Editing a helical minibinder against a SnoaL-like protein

The target is a bacterial protein containing a SnoaL-like domain, and the sequence used here may cover only that domain. Its binding site lies mostly on beta strands and neighboring loops, where hydrophobic side chains sit alongside several charged ones.

Target sequence: MIGALVAKKALADSFDALNRHDLPRFMAAWRDDGVFIYPGEIPESGTFQGKSAVEGWFRRFFEQFPTIQFDVRDICVRNIFDVAGNNVVAVHWNIQLTNREGRVGQNSGVTVVSIARGKVLLVKDFIFDLGGNFRRNWSAP

The binder has 75 residues and meets this surface with its first two helices.

Starting design: NFNLESDPAEDRAIVRAAIREVIRRARRARRNGGVGLEAVRESYEFLKAFVAKYFDGDDQIIPDLFRELKAILDQ

A model of the two together, with the target as the first chain:
Amino acid sequence: MIGALVAKKALADSFDALNRHDLPRFMAAWRDDGVFIYPGEIPESGTFQGKSAVEGWFRRFFEQFPTIQFDVRDICVRNIFDVAGNNVVAVHWNIQLTNREGRVGQNSGVTVVSIARGKVLLVKDFIFDLGGNFRRNWSAP
Amino acid sequence: NFNLESDPAEDRAIVRAAIREVIRRARRARRNGGVGLEAVRESYEFLKAFVAKYFDGDDQIIPDLFRELKAILDQ
Repeated sequence: MIGALVAKKALADSFDALNRHDLPRFMAAWRDDGVFIYPGEIPESGTFQGKSAVEGWFRRFFEQFPTIQFDVRDICVRNIFDVAGNNVVAVHWNIQLTNREGRVGQNSGVTVVSIARGKVLLVKDFIFDLGGNFRRNWSAP
Repeated sequence: NFNLESDPAEDRAIVRAAIREVIRRARRARRNGGVGLEAVRESYEFLKAFVAKYFDGDDQIIPDLFRELKAILDQ
């Protein structure tokens, strides 16, 4: 369906923006009242409410990881018949990161994205490895 | 102050929809001589792992959907 294809393209485009460190393009897709939820038990974990807070989080992410390589494996759309730009999308990805110390990290996960009127309203990450390697990659040099 | 925090019922609904989409892909792959089945198996294995890690199995529909998908893959 057209709605599913549009949602899949929008999400693929967002992940491409992340791979390119293109913060303006990534943030253009977000609603002003958008919310990001990052998992784990590190200072960067939590709920970040509003487009400005979300932008700050992704600026920190780009600063910590000079190299970001998401590999999107699948995108599943809850409502394939949507024409209003309201949907929920699940993105399965693998990632390779290189942090500021040059440490290479690998992980996988699901990002669940709620879209309202064609813009990102809520993003929740589910990350498979939240253990020591995850914490070490986020640690400051 | 109704917030936008994740709702477990909503999360289960997206998982069900994802499995149903993969079932449709599996059926299409079978009609097309098996083209695309490896990608379907990858999504199946991933969704099983995701459910096992993040959902405690209090849903009655998800196990049935996985059973249906596995049956198609095992044809």

All structures and shifts in binding described here come from computation, and none has been checked by experiment. Each step edits the parent, meaning the best design so far. Edits are always to the binder, and target residues are identified as such.

The first step is A17L, in helix 1, where alanine rests against the target's R78. The variant is a far poorer predicted binder and cannot be placed on the target with confidence. Leucine may need more room than this spot offers, though there is no reliable structure to show it. A17 stays.

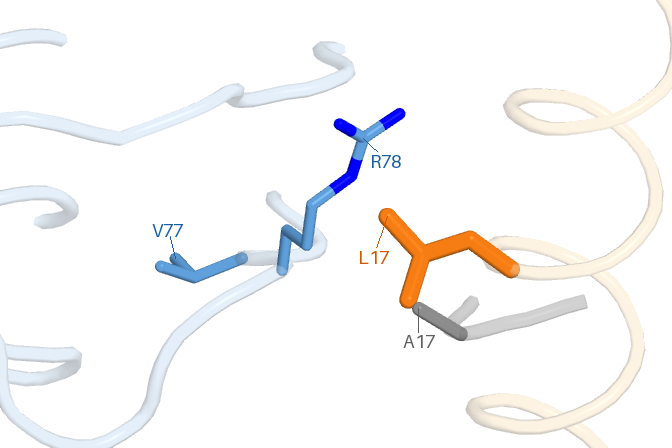
A17L beside target V77 and R78, with the old side chain in gray, the new one in orange and target residues in blue. These views use one predicted model apiece and draw its polar contacts as dashes; the text goes by what most predictions agree on, which may be fewer bonds.

E10R reverses the charge of a helix 1 glutamate that forms a salt bridge with target R78. Predicted binding is about the same. The arginine only grazes target S114, L122 and K124. Elsewhere, binder I14 gains contact with target V112, while binder E21 loses its salt bridge to target K8 and its hydrogen bond to the backbone of target V77. The E10 salt bridge seems dispensable, but the edit is not kept.

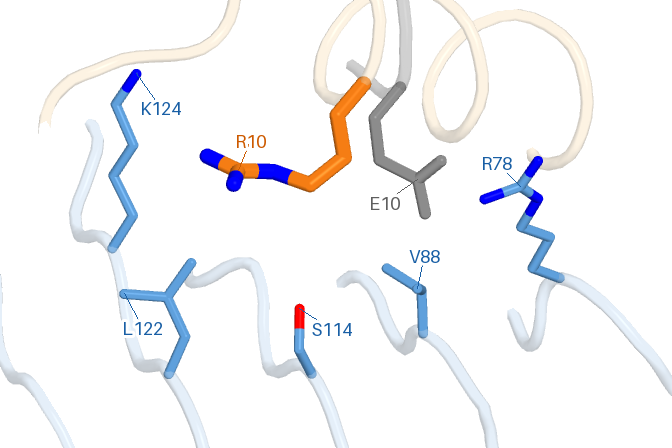
E10R with target R78, V88, S114, L122 and K124.

The next step pairs L4Y with A17I. L4, in the binder's opening loop, has no lasting target contact, and A17 lies against target R78. Together the edits are predicted to weaken binding. Y4 reaches target V35, I37 and L122, and I17 still touches target R78, but losses elsewhere include the salt bridge from binder E21 to target K8. Crowding at position 17 would fit the leucine result, although either edit could be responsible. Both are dropped.

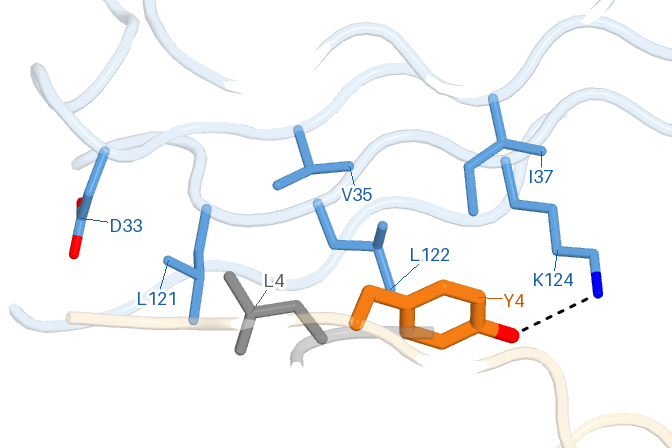
L4Y among target residues including V35, I37 and L122.

E10A and I14M come together in helix 1, where E10 pairs with target R78 and I14 sits against target R78 and V88. This design is expected to be a stronger binder, and it becomes the parent. A10 makes no steady contact, while M14 keeps the isoleucine's partners and adds target C76, V89 and A90. The long, flexible methionine probably follows the sheet better than a branched side chain can, but its share of the gain cannot be separated from that of E10A.

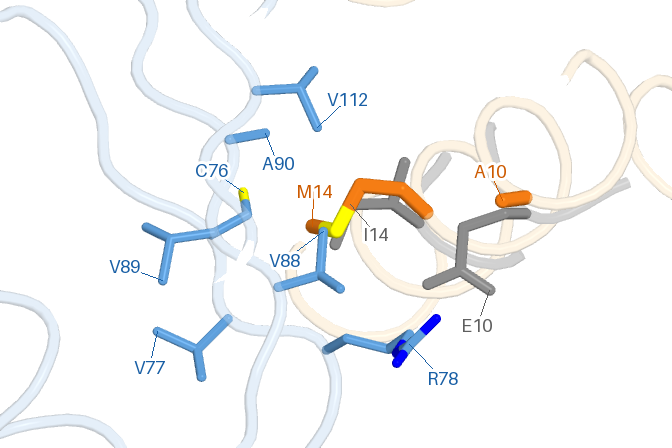
I14M and E10A with target residues including C76, R78, V88, V89 and A90.

E5Y replaces a loop glutamate that has no regular partner on the target. The edit is predicted to boost binding and is carried forward. The tyrosine only brushes target I37 and K124, so its contacts do little to explain the gain.

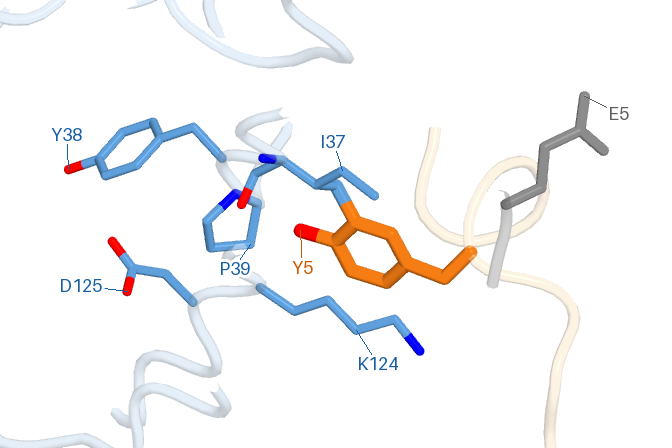
E5Y in superimposed binders, near target residues including I37, P39 and K124.

N1Q and S43H follow. N1 makes no steady contact, while S43, in helix 2, donates a hydrogen bond to target D74. The result is a poorer predicted binder, so the parent stands. Q1 remains free, and H43 leans on target D74 without the hydrogen bond. Binder Y5 gains a hydrogen bond to target Q49, but binder E21 loses its hold on target K8, C76 and V77. The bulkier histidine is the likelier cause, though it is not tested alone.

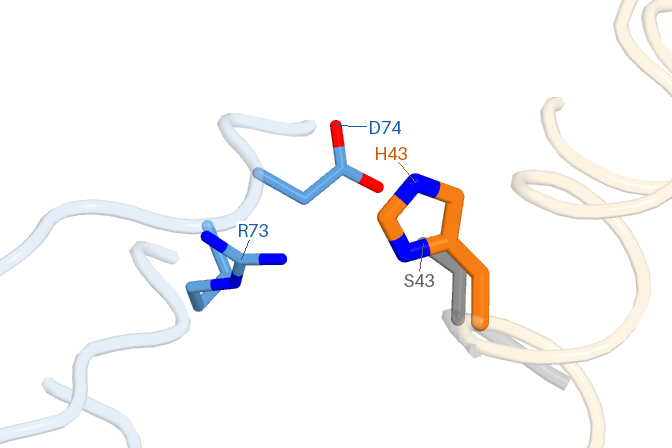
S43H next to target R73 and D74.

F50W enlarges a helix 2 ring that lies on target V110, F126 and F128. Tryptophan is predicted to strengthen binding, and it joins the parent. It keeps those contacts and extends to target A90 and V112, and binder M14 now touches target V112 too. The broader indole ring appears to cover this hydrophobic patch more completely.

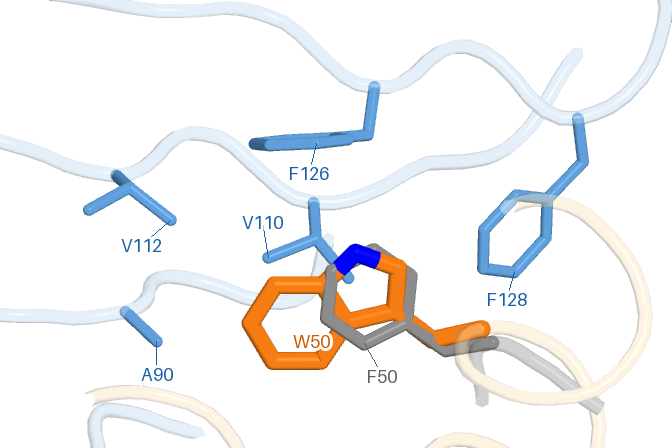
F50W against target A90, V110, V112, F126 and F128.

A13E is then combined with W50Y. A13 just skims target R78 from helix 1, and W50 spans the patch from target A90 to F128. The pair is predicted to diminish binding sharply and is discarded. E13 forms a salt bridge with target R78, but Y50 no longer reaches target A90 or V112, and binder D11 loses contact with target F126. A smaller ring bearing a polar hydroxyl may cost more than the salt bridge returns, although A13E could also contribute to the loss.

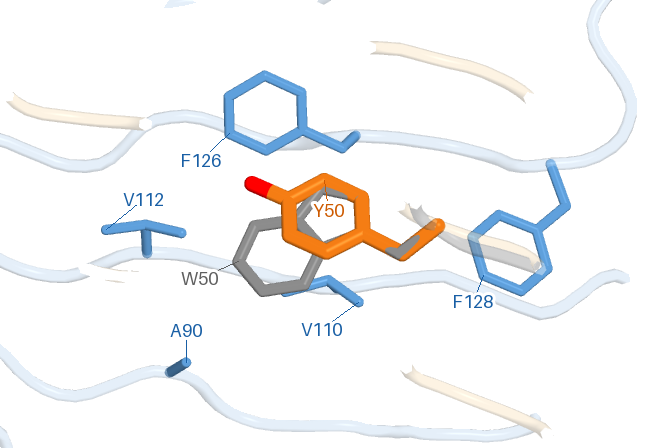
W50Y with target A90, V110, V112, F126 and F128.

W50V puts a small, branched side chain over the same hydrophobic patch. This variant is expected to be a much weaker binder. Valine touches only target V110 and F128, and nearby contacts shift, with binder F55 meeting target F126 and binder M14 leaving target V112. Being hydrophobic is apparently not enough without reach, and W50 stays.

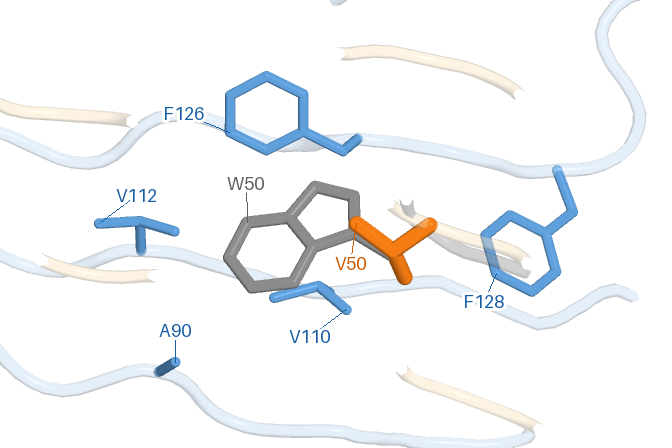
W50V with target A90, V110, V112, F126 and F128.

R24K exchanges one positive residue for another at a helix 1 position with no persistent target contact. Predicted binding hardly moves. Lysine also finds no partner, which probably explains the result, although binder M14 loses its contact with target V112. The parent keeps R24.

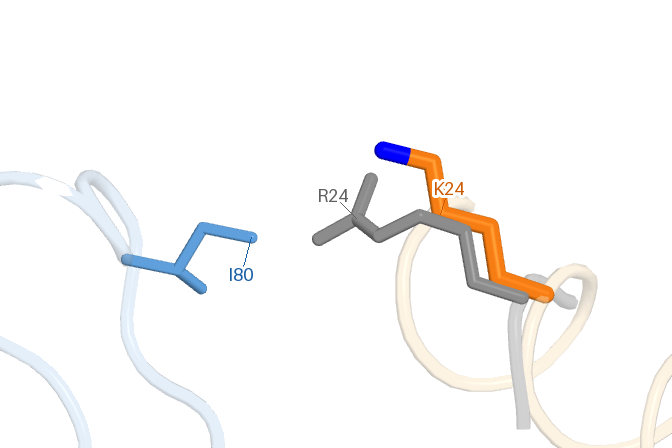
R24K with target I80.

Y54N alters a helix 2 tyrosine that rests on target F126 and I127 and forms a hydrogen bond with the latter's backbone. The edit is predicted to weaken binding greatly and is not kept. The binder adopts a different pose, with N54 only just reaching target K9. Asparagine can form hydrogen bonds, but it presumably lacks the length and ring surface needed here.

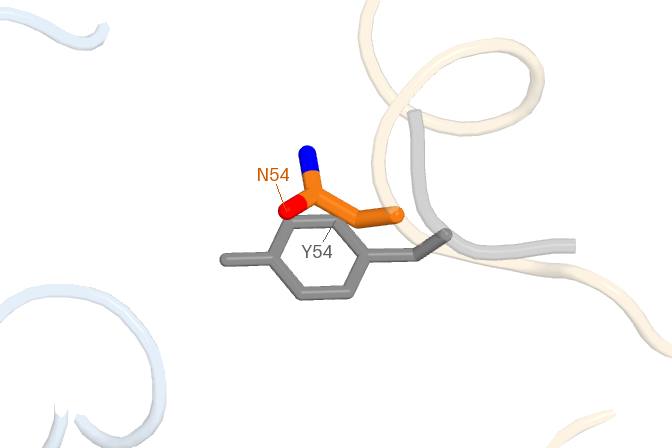
Y54N in superimposed binders, with no target residue near enough to draw.

F46Y adds a hydroxyl to a helix 2 ring that sits against target D74, H92 and V110. The outcome is a far poorer predicted binder, with no dependable model of the complex. One possibility is that the hydroxyl is forced into a tight space without a suitable hydrogen bond partner. F46 remains.

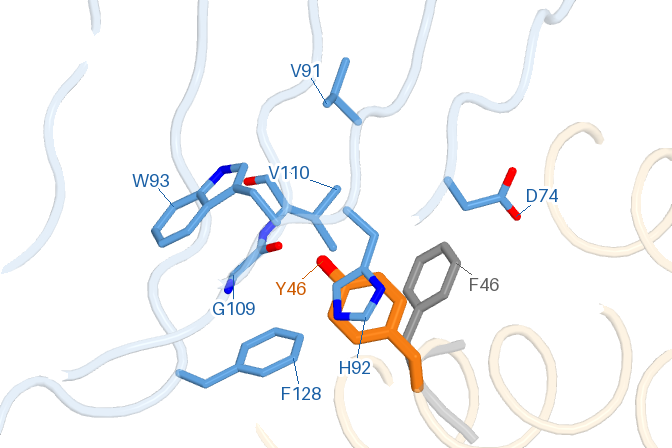
F46Y overlaid on the parent's pose, with target residues including D74, H92, V110 and F128.

F46M swaps that same ring, with its contacts to target D74, H92 and V110, for a flexible chain. The variant is expected to bind about as well as the parent, which is retained. Methionine settles against target H92 and F128. Taken with the tyrosine result, this suggests that position 46 needs nonpolar bulk that fits, whether or not it is aromatic.

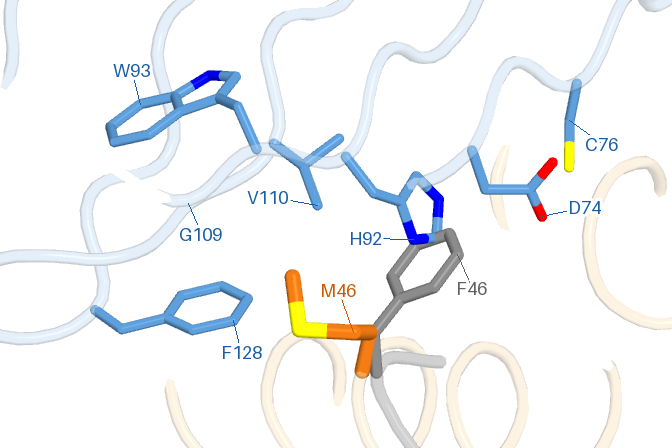
F46M with target residues including D74, H92, V110 and F128.

W50T returns to the tryptophan covering target A90, V110, V112, F126 and F128. Threonine is predicted to diminish binding severely, and the edit is dropped. The binder sits differently, with T50 against target V6. A short, partly polar side chain probably cannot hold helix 2 on the hydrophobic patch.

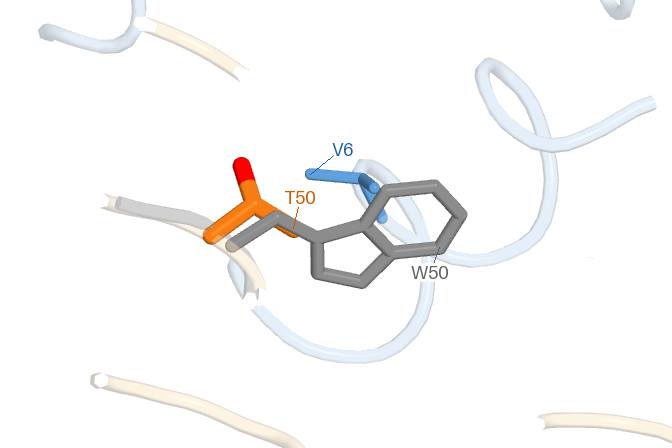
W50T in superimposed binders, with target V6.

Y54F removes only the hydroxyl from the tyrosine that lies on target F126 and bonds to the backbone of target I127. The design is expected to be a much weaker binder, so Y54 stays. The pose changes, putting F54 against target C76, R78, V88, V89, A90 and V112, the surface that binder M14 occupies in the parent. Since the ring is preserved, the hydrogen bond looks important for setting the binder's position.

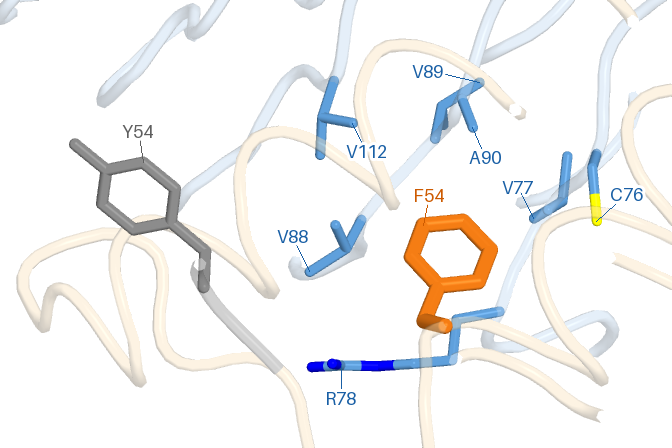
Y54F in superimposed binders, with target residues including C76, R78, V88, A90 and V112.

A18K and R24E both change charges on helix 1. A18 touches target C76, while R24 has no steady partner. The combination is a far poorer predicted binder, cannot be positioned reliably, and is set aside. A long, charged lysine may not fit where a methyl group meets the target. The charge reversal at position 24 could matter too, since R24K tests only a like-for-like exchange.

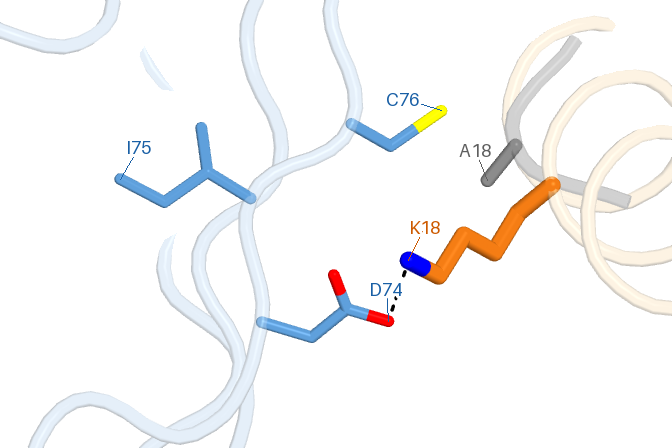
A18K beside target D74, I75 and C76.

Y54R places a long, positive side chain where tyrosine contacts target F126 and I127. It is predicted to weaken binding by a wide margin, and no trustworthy pose emerges. Arginine has length and hydrogen bond donors, but its charge and flexibility probably make it a poor substitute on this nonpolar surface. The parent is unchanged.

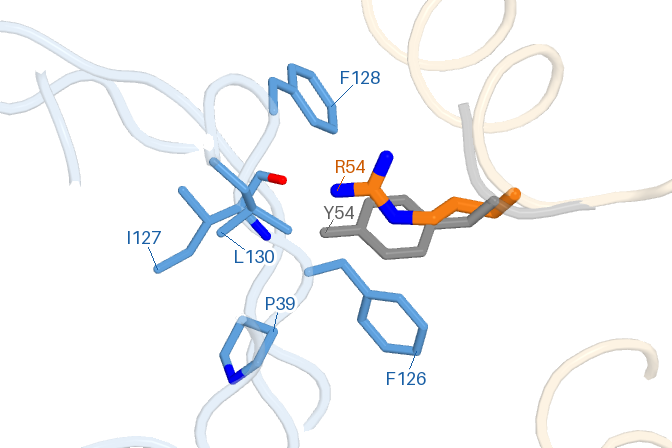
Y54R overlaid on the parent's pose, with target P39, F126, I127, F128 and L130.

A49W enlarges a helix 2 alanine that touches target F128. Predicted binding stays roughly level, and the edit is not adopted. Tryptophan contacts the same residue and finds no further partner, which suggests that most of its extra surface goes unused.

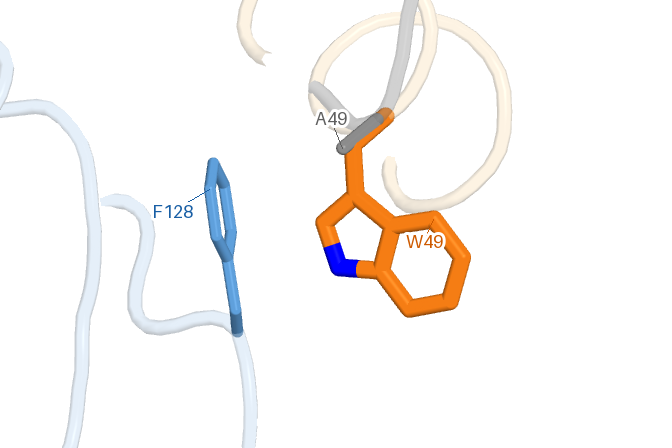
A49W beside target F128.

The best design overall carries E5Y, E10A, I14M and F50W. It is expected to be a much stronger binder than the starting design, and its interface is modelled with confidence.

Final design: NFNLYSDPAADRAMVRAAIREVIRRARRARRNGGVGLEAVRESYEFLKAWVAKYFDGDDQIIPDLFRELKAILDQ

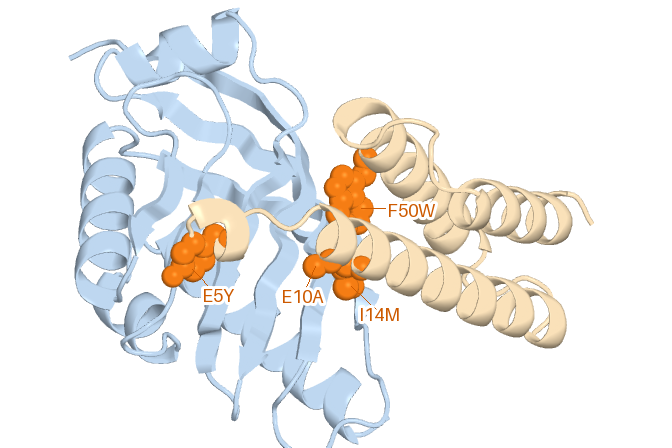
The final complex, with the target in pale blue, the binder in pale orange and the side chains that differ from the start as orange spheres.

The predictions favor a binder that covers the target's hydrophobic sheet with side chains of the right reach. Tryptophan is the best residue tried at position 50, spanning target A90, V110, V112, F126 and F128. Methionine at 14, introduced together with alanine at 10, covers the adjoining surface around target C76 and V88. Position 46 accepts phenylalanine or methionine, while position 54 appears to need tyrosine, whose ring lies on target F126 and whose hydroxyl can bond to the backbone of target I127. Tyrosine is also favored at loop position 5, where it meets target V35 and Q49 in the final model.

Polar contacts border this core. Binder D11, E21, R25 and E42 form salt bridges with target K124, K8, D74 and R73, respectively, though none of these is edited directly. Binder S43 adds a hydrogen bond to target D74 that looks worth keeping. The predictions argue against shrinking W50, adding a hydroxyl at 46 or replacing Y54, even with phenylalanine. They also favor keeping alanine at 17 and, less certainly, at 18, where helix 1 seems to run too close to the target for anything bulky.